Side-chain preferences of a nanobody directed at a ribonuclease P protein

The target is the protein component of ribonuclease P, the enzyme that matures the 5′ ends of transfer RNAs, from an unclassified member of Candidatus Saccharibacteria.

Target sequence: MLRHVNRFHGHGSLRYVYMRGQAIRSSQLTMKYIANPRRRHGRFSVVISKKVLKSAVKRNRVRRRIYEIVRLELPHIRGGFDVVIMVFSPEVLLMPHDDLRTAVKQLFSQAGLYK

The binder is a 126-residue nanobody (VHH), with this starting sequence: EVQLLESGGGLVQPGGSLRLSCAASGFNFLPYLISWVRQAPGKGPEWVSGIYSILDITYYADSVQGRFTISRDNSKNTLYLQMNSLRAEDTAVYYCAREKRYSTGSPGDPEYYDSRGQGTLVTVSS

A model of the two together, with the target as the first chain:
């Protein structure tokens, strides 16, 4: 599970990323990201609304699956970014782990986040 | 064919209110950021507000925070911008714009969008 120091949820921090961040998109996910020079380590947030998945249990499962992928990629990722991963499709709940991992890794690669 | 059509602009006194509409067609709106961007005469574009409808995420430029409200009627594929406490500096042509599917940059960059309408003029004058 991704450690709490590598997660963020504050309204102000999320708003800053939404307003000033860069975007990379796929059919199921959008990633917004921005450099945060005040921090040495990356911070990540996974956002999914009730409109995508009505069940809070299912939303939390999707968040945990994506956070675990982020945890596994973290040693290969540059520090000093705030990253928001937005889930647009309920299909993410049903994606095999390897497909979801590939989708997230492709976003990171396209954004230039890898070392 | 992607189409965006703005309406609801007009002449209003300072302190007044207007509600802009953006009727959108030809694409699935839910996965896209749709923004209101304005351009005052002789100036560059300025991002005003944006919405990710499927995620219920809205955000605003500091210059309009607390005065403007973006919303969406999903049944009509229409976005709205409610503008309250209008000021002379809000005078501009207002466009609604759809973010590119694959983009780098931010909502403030014109290159962030691949579609916009013709705009609707808002004039705030006493």

The site on the target combines a helical stretch (His11, Leu14, Arg15, Tyr18, Met19), a set of strands (including Gln22 to Arg25, Lys32, Val47 and Met86) and loop residues such as Ser49, Lys51 and Phe88. It thus mixes hydrophobic surface with positive charge. Residues are numbered sequentially along each chain, without an antibody numbering scheme.

All structures and binding effects described here are predicted by computation, and none has been measured. Each design is made from, and compared with, the best sequence up to that point, called the parent sequence.

The L55R variant of the binder is predicted to lose affinity. In the parent sequence, Leu55 of CDR2 rests against Met86 and Phe88 of the target, whereas the arginine variant cannot be placed with confidence. A long, charged side chain probably suits this hydrophobic patch poorly, and leucine is retained.

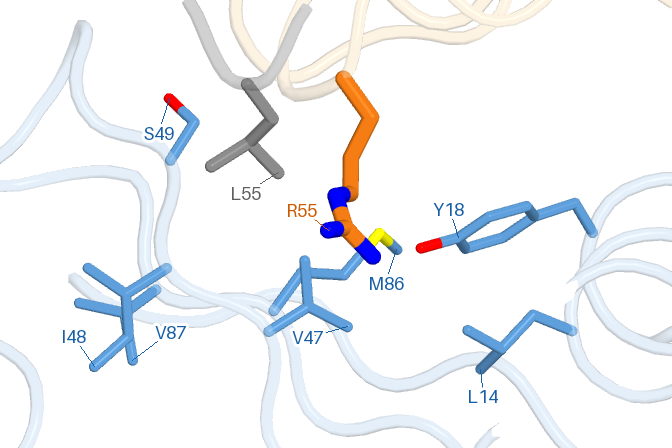
The L55R edit near target Tyr18, Val47 and Met86, with the old side chain in gray, the new one in orange and target residues in blue. In every panel, a dashed line is a polar contact in that particular model; the text follows the consensus of the predictions, so the two can differ.

Modelled binding of the target after Y112R remains comparable. Tyr112 of CDR3 contacts target Ala23 and hydrogen-bonds to Lys32. Arginine instead bonds to the backbone of target Gly21 and brings its charge close to that of Lys32. Elsewhere, binder Glu99 gains a salt bridge to Lys32 and binder Thr104 meets target Gln22. Gains and penalties may cancel, and the edit is not carried forward.

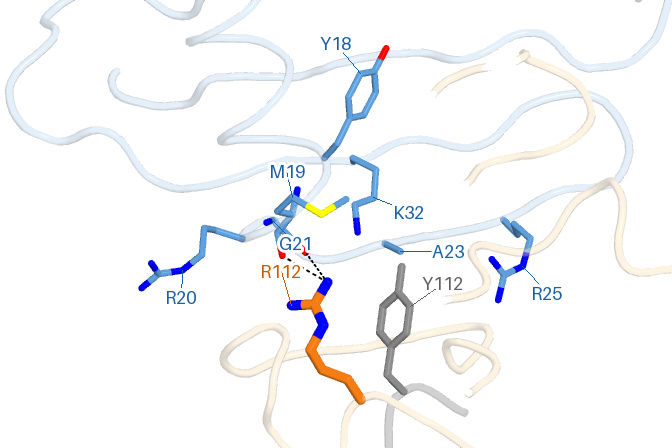
The Y112R edit with target Gly21, Ala23 and Lys32.

The binder with Y52W is expected to underperform the parent sequence. Tyr52 of CDR2 lies against target Met86 and Phe88, and no reliable arrangement emerges with tryptophan. The edit preserves aromatic character, so the larger ring system may simply be hard to accommodate. It is set aside.

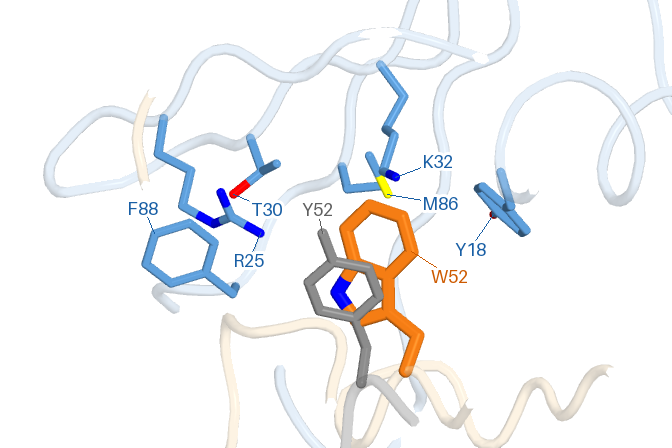
The Y52W edit with target Tyr18, Met86 and Phe88.

The E99W variant loses predicted affinity. Glu99 of CDR3 only grazes target Arg25, and the variant's binding mode is uncertain, so the contacts explain little. Exchanging an acid for a bulky ring beside a basic surface is plausibly unfavorable, and glutamate stays.

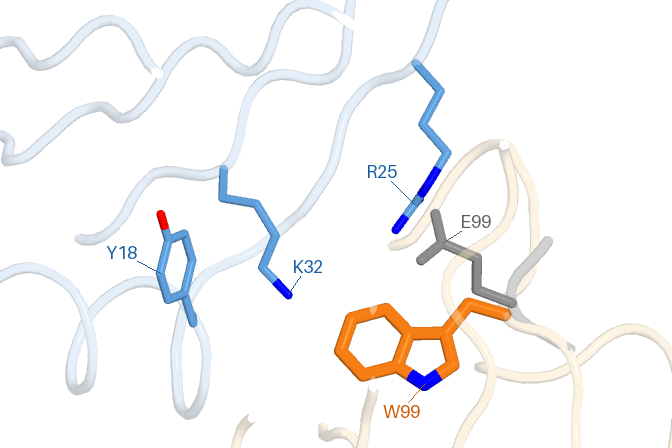
The E99W variant laid onto the earlier design's pose, with target Tyr18, Arg25 and Lys32.

Computed binding deteriorates after I54Q+L55Q. In the parent sequence, Ile54 of CDR2 touches target Val52 and Phe88 and makes a backbone hydrogen bond to Ser49, while its neighbor Leu55 covers target Met86 and Phe88. The double variant has no well-defined placement. Polar amides are probably poor substitutes on this nonpolar surface, although the two effects cannot be separated. Neither edit is kept.

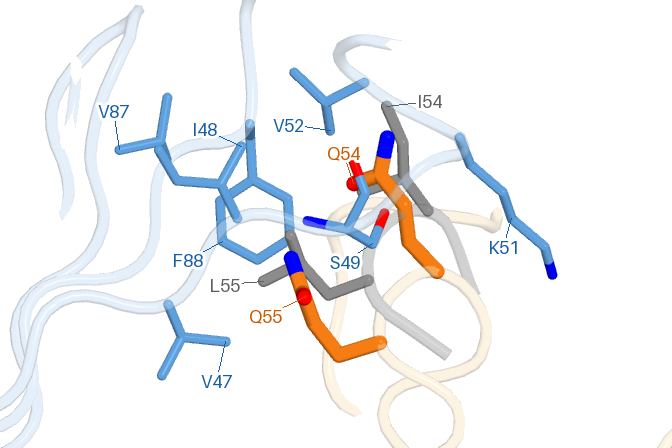
The I54Q+L55Q edits with target Ser49, Val52 and Phe88.

The binder with S103M+G105I is predicted to fall short of the parent sequence. Both positions sit in CDR3, where Ser103 brushes target Ala23 and Ile24, and Gly105 skims Gly21 to Ala23. The larger residues yield no dependable complex. Crowding or the loss of glycine's backbone freedom could be responsible, and the pair is dropped.

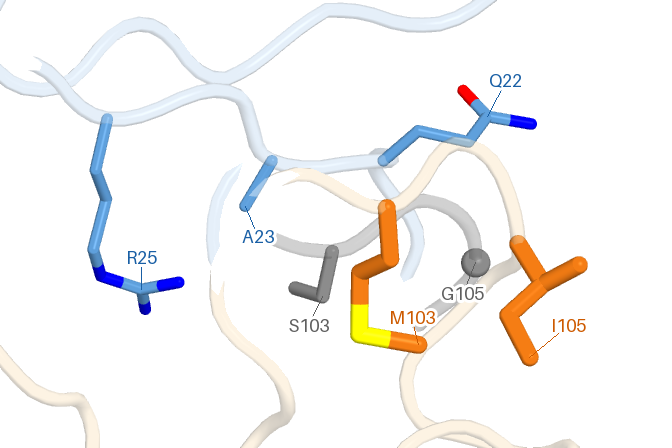
The S103M+G105I edits with target Gln22, Ala23 and Arg25.

The E99R variant is expected to lose affinity. The marginal contact of binder Glu99 with target Arg25 gives way to a complex too uncertain to interpret. Repulsion from target Arg25 and Lys32 is plausible, and together with E99W the result suggests that the negative charge is useful. The parent sequence is unchanged.

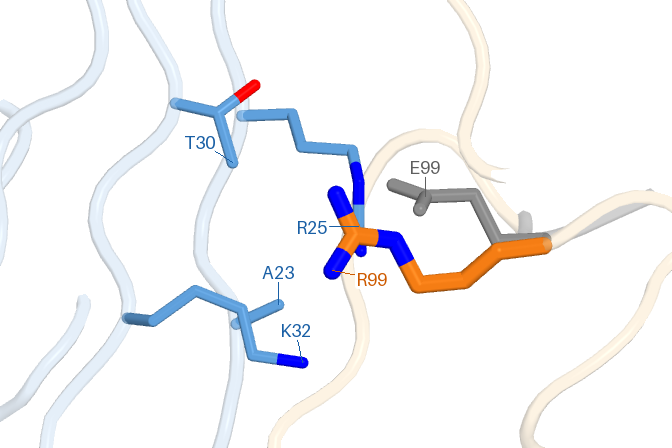
The E99R variant laid onto the earlier design's pose, with target Arg25, Thr30 and Lys32.

Predicted binding after S103G stays about the same. Like serine, glycine makes only glancing contact with target Ala23 and Ile24, now also with Arg25, while binder Pro31 loses its packing against target Phe88. The serine side chain appears to contribute little here, but removing it brings no advantage and the edit is not adopted.

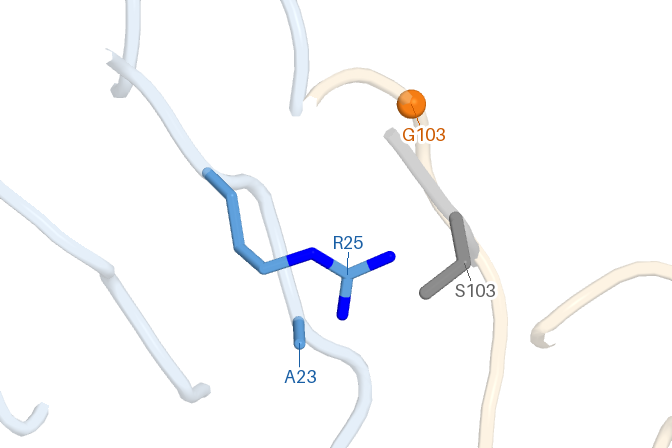
The S103G edit with target Ala23 and Arg25.

The binder with D56E+I57V underperforms the parent sequence in the prediction. Asp56 of CDR2 lies against target Lys51 and forms a salt bridge with it, and binder Ile57 rests on target Tyr18. The variant cannot be positioned reliably, although both edits are conservative. The longer acid may misalign the charge pair, or the smaller valine may cover less of the ring. Both are discarded.

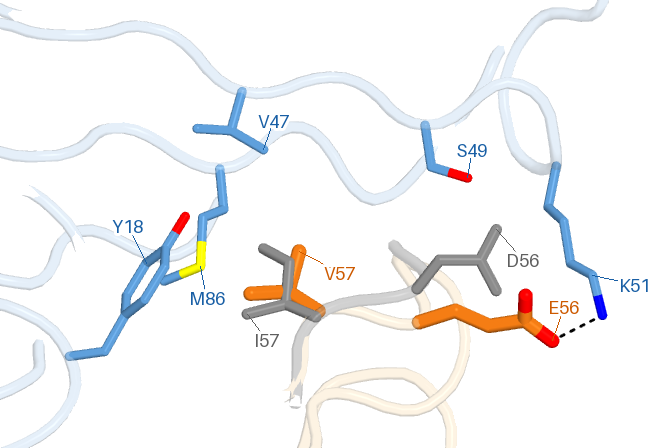
The D56E+I57V edits with target Tyr18 and Lys51.

The Y52L+I57Y variant shows a large gain in predicted affinity. Where binder Tyr52 lay on target Met86 and Phe88, Leu52 contacts Tyr18. Where binder Ile57 met only Tyr18, Tyr57 extends along the target helix over Leu14, Arg15 and Tyr18 and hydrogen-bonds to His11. Tyrosine seems well suited to this surface, offering a broad ring with a polar tip.

The interface also shifts elsewhere. Binder Thr58 and Arg101 gain backbone hydrogen bonds to target Arg15 and Arg25 respectively, and binder Glu99 gains a salt bridge to Lys32. Binder Leu55, Asp56 and Tyr59 give up their respective packing against target Met86, Lys51 and Tyr18. Neither edit is tested alone, so the credit belongs to the pair, and this design becomes the parent sequence.

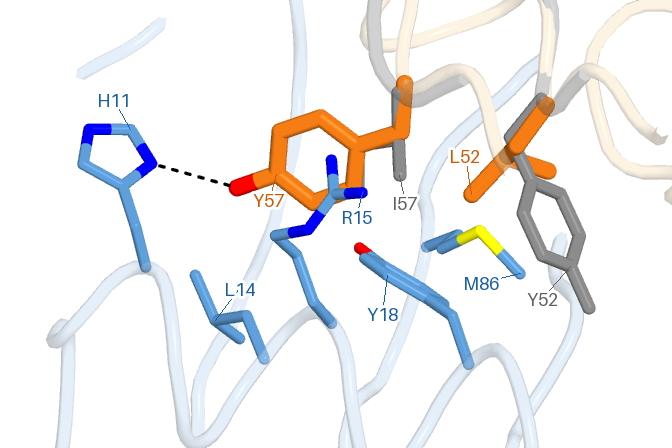
The Y52L+I57Y edits, with the old binder laid onto the new pose, beside target His11, Leu14, Arg15 and Tyr18.

Modelled binding deteriorates sharply after Y57T+Y112R. The parent sequence has Tyr57 engaging target His11, Leu14, Arg15 and Tyr18, while its Tyr112 scarcely reaches Lys32. The variant has no trustworthy placement. Loss of the ring at position 57 is the likelier cause, since Y112R alone was neutral, although in an earlier background. Both tyrosines are retained.

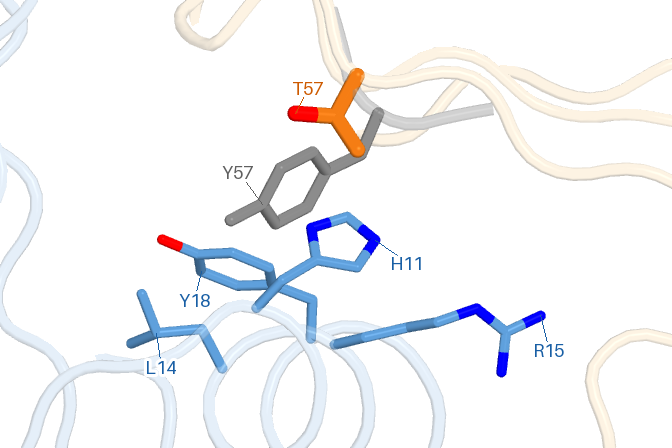
The Y57T edit with target His11, Leu14, Arg15 and Tyr18.

The binder with L55W is predicted to fall far below the parent sequence. Binder Leu55 now sits against target Tyr18 and Val47, and tryptophan leaves the complex unresolved. Hydrophobicity alone seems insufficient here, perhaps because space is limited. The edit is rejected.

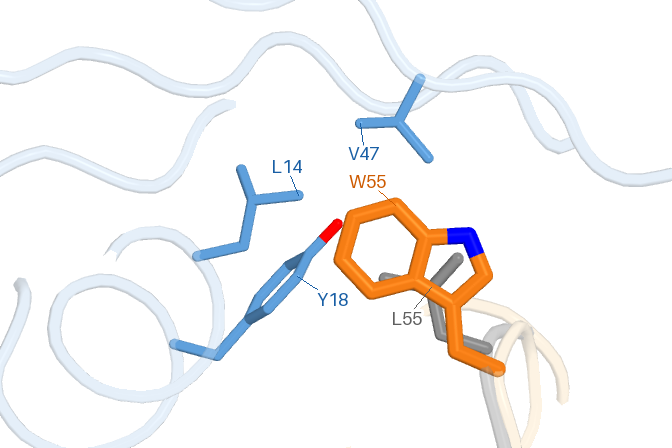
The L55W edit with target Leu14, Tyr18 and Val47.

The S53W variant suffers a large loss of computed affinity. Ser53 of CDR2 makes a backbone hydrogen bond to target Lys51, and no clear binding mode is found after the edit. A backbone bond does not in itself require serine, so the indole may instead crowd the interface or distort the loop. Serine remains.

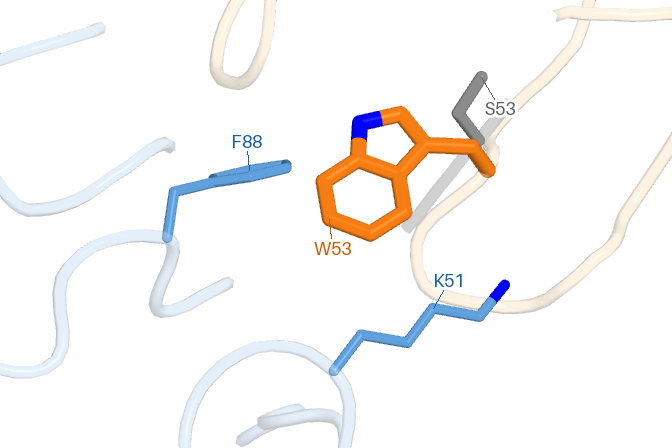
The S53W edit with target Lys51 and Phe88.

Binding after D56E+E99D is expected to be much weaker. In the parent sequence, Asp56 forms a salt bridge with target Lys51, and Glu99 pairs with target Arg25 and Lys32. The variant keeps both charges yet cannot be placed with any certainty. Side-chain length therefore appears to matter at one or both positions, and neither edit is carried forward.

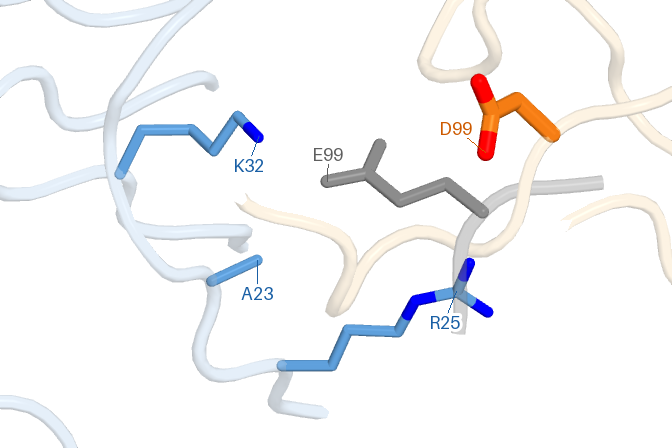
The E99D edit with target Ala23, Arg25 and Lys32.

The binder with R101Y is predicted to outbind the parent sequence. Arg101 of CDR3 lies against target Arg25 and hydrogen-bonds to it through the binder backbone. Tyrosine preserves both interactions and adds a hydrogen bond to the backbone of Arg25. It also removes a positive charge from beside another, which probably helps. R101Y joins the parent sequence.

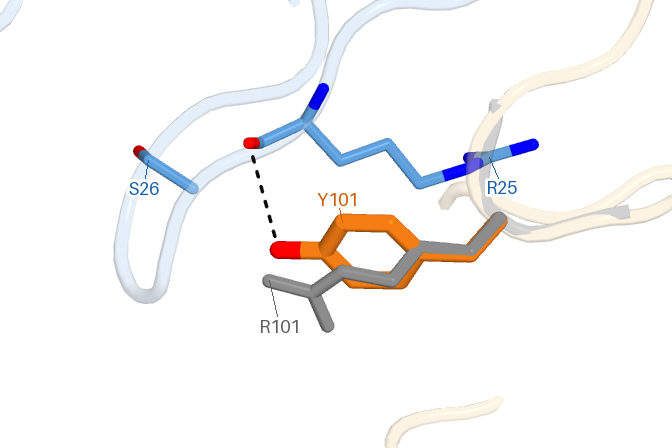
The R101Y edit with target Arg25 and Ser26.

The L55V variant gains predicted affinity. In the current parent sequence, Leu55 contacts target Val47, whereas valine settles against target Tyr18. A compact nonpolar residue may let CDR2 fit more comfortably, an interpretation consistent with the poorer results for arginine, tryptophan and the glutamine pair. The edit is kept.

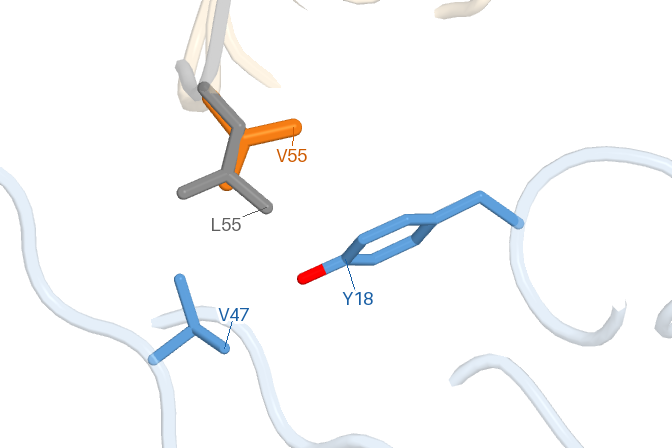
The L55V edit with target Tyr18 and Val47.

The best design overall carries Y52L+L55V+I57Y+R101Y. It ranks far above the starting sequence in predicted binding, and its interface is modelled with confidence.

Its sequence is: EVQLLESGGGLVQPGGSLRLSCAASGFNFLPYLISWVRQAPGKGPEWVSGILSIVDYTYYADSVQGRFTISRDNSKNTLYLQMNSLRAEDTAVYYCAREKYYSTGSPGDPEYYDSRGQGTLVTVSS

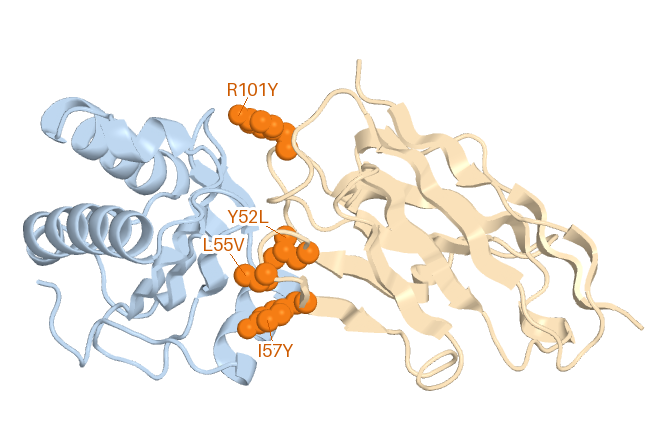
The whole final complex, with the target in pale blue, the binder in pale orange and the side chains that differ from the start as orange spheres.

Taken together, the predictions favor a binder whose CDR2 covers the target's hydrophobic surface with side chains of appropriate size. Tyr57 spans the target helix from His11 to Tyr18 and is favored in combination with Leu52. A small aliphatic residue at position 55 also meets Tyr18, while binder Ile54 covers target Met86 and Phe88. Binder Trp47, Tyr59 and Pro107 gather around target Met19, although their preferences are untested.

For the target's basic residues, the predictions favor keeping Asp56 opposite Lys51 and Glu99 opposite Arg25 and Lys32, with a neutral tyrosine at binder position 101 against Arg25. They disfavor tryptophan at binder positions 52, 53, 55 and 99, and arginine at 55 and 99. On the evidence of paired edits, they also argue against polar residues at 54 and 55, small residues at 57, added bulk at 103 and 105, and changes in the length of the two acids.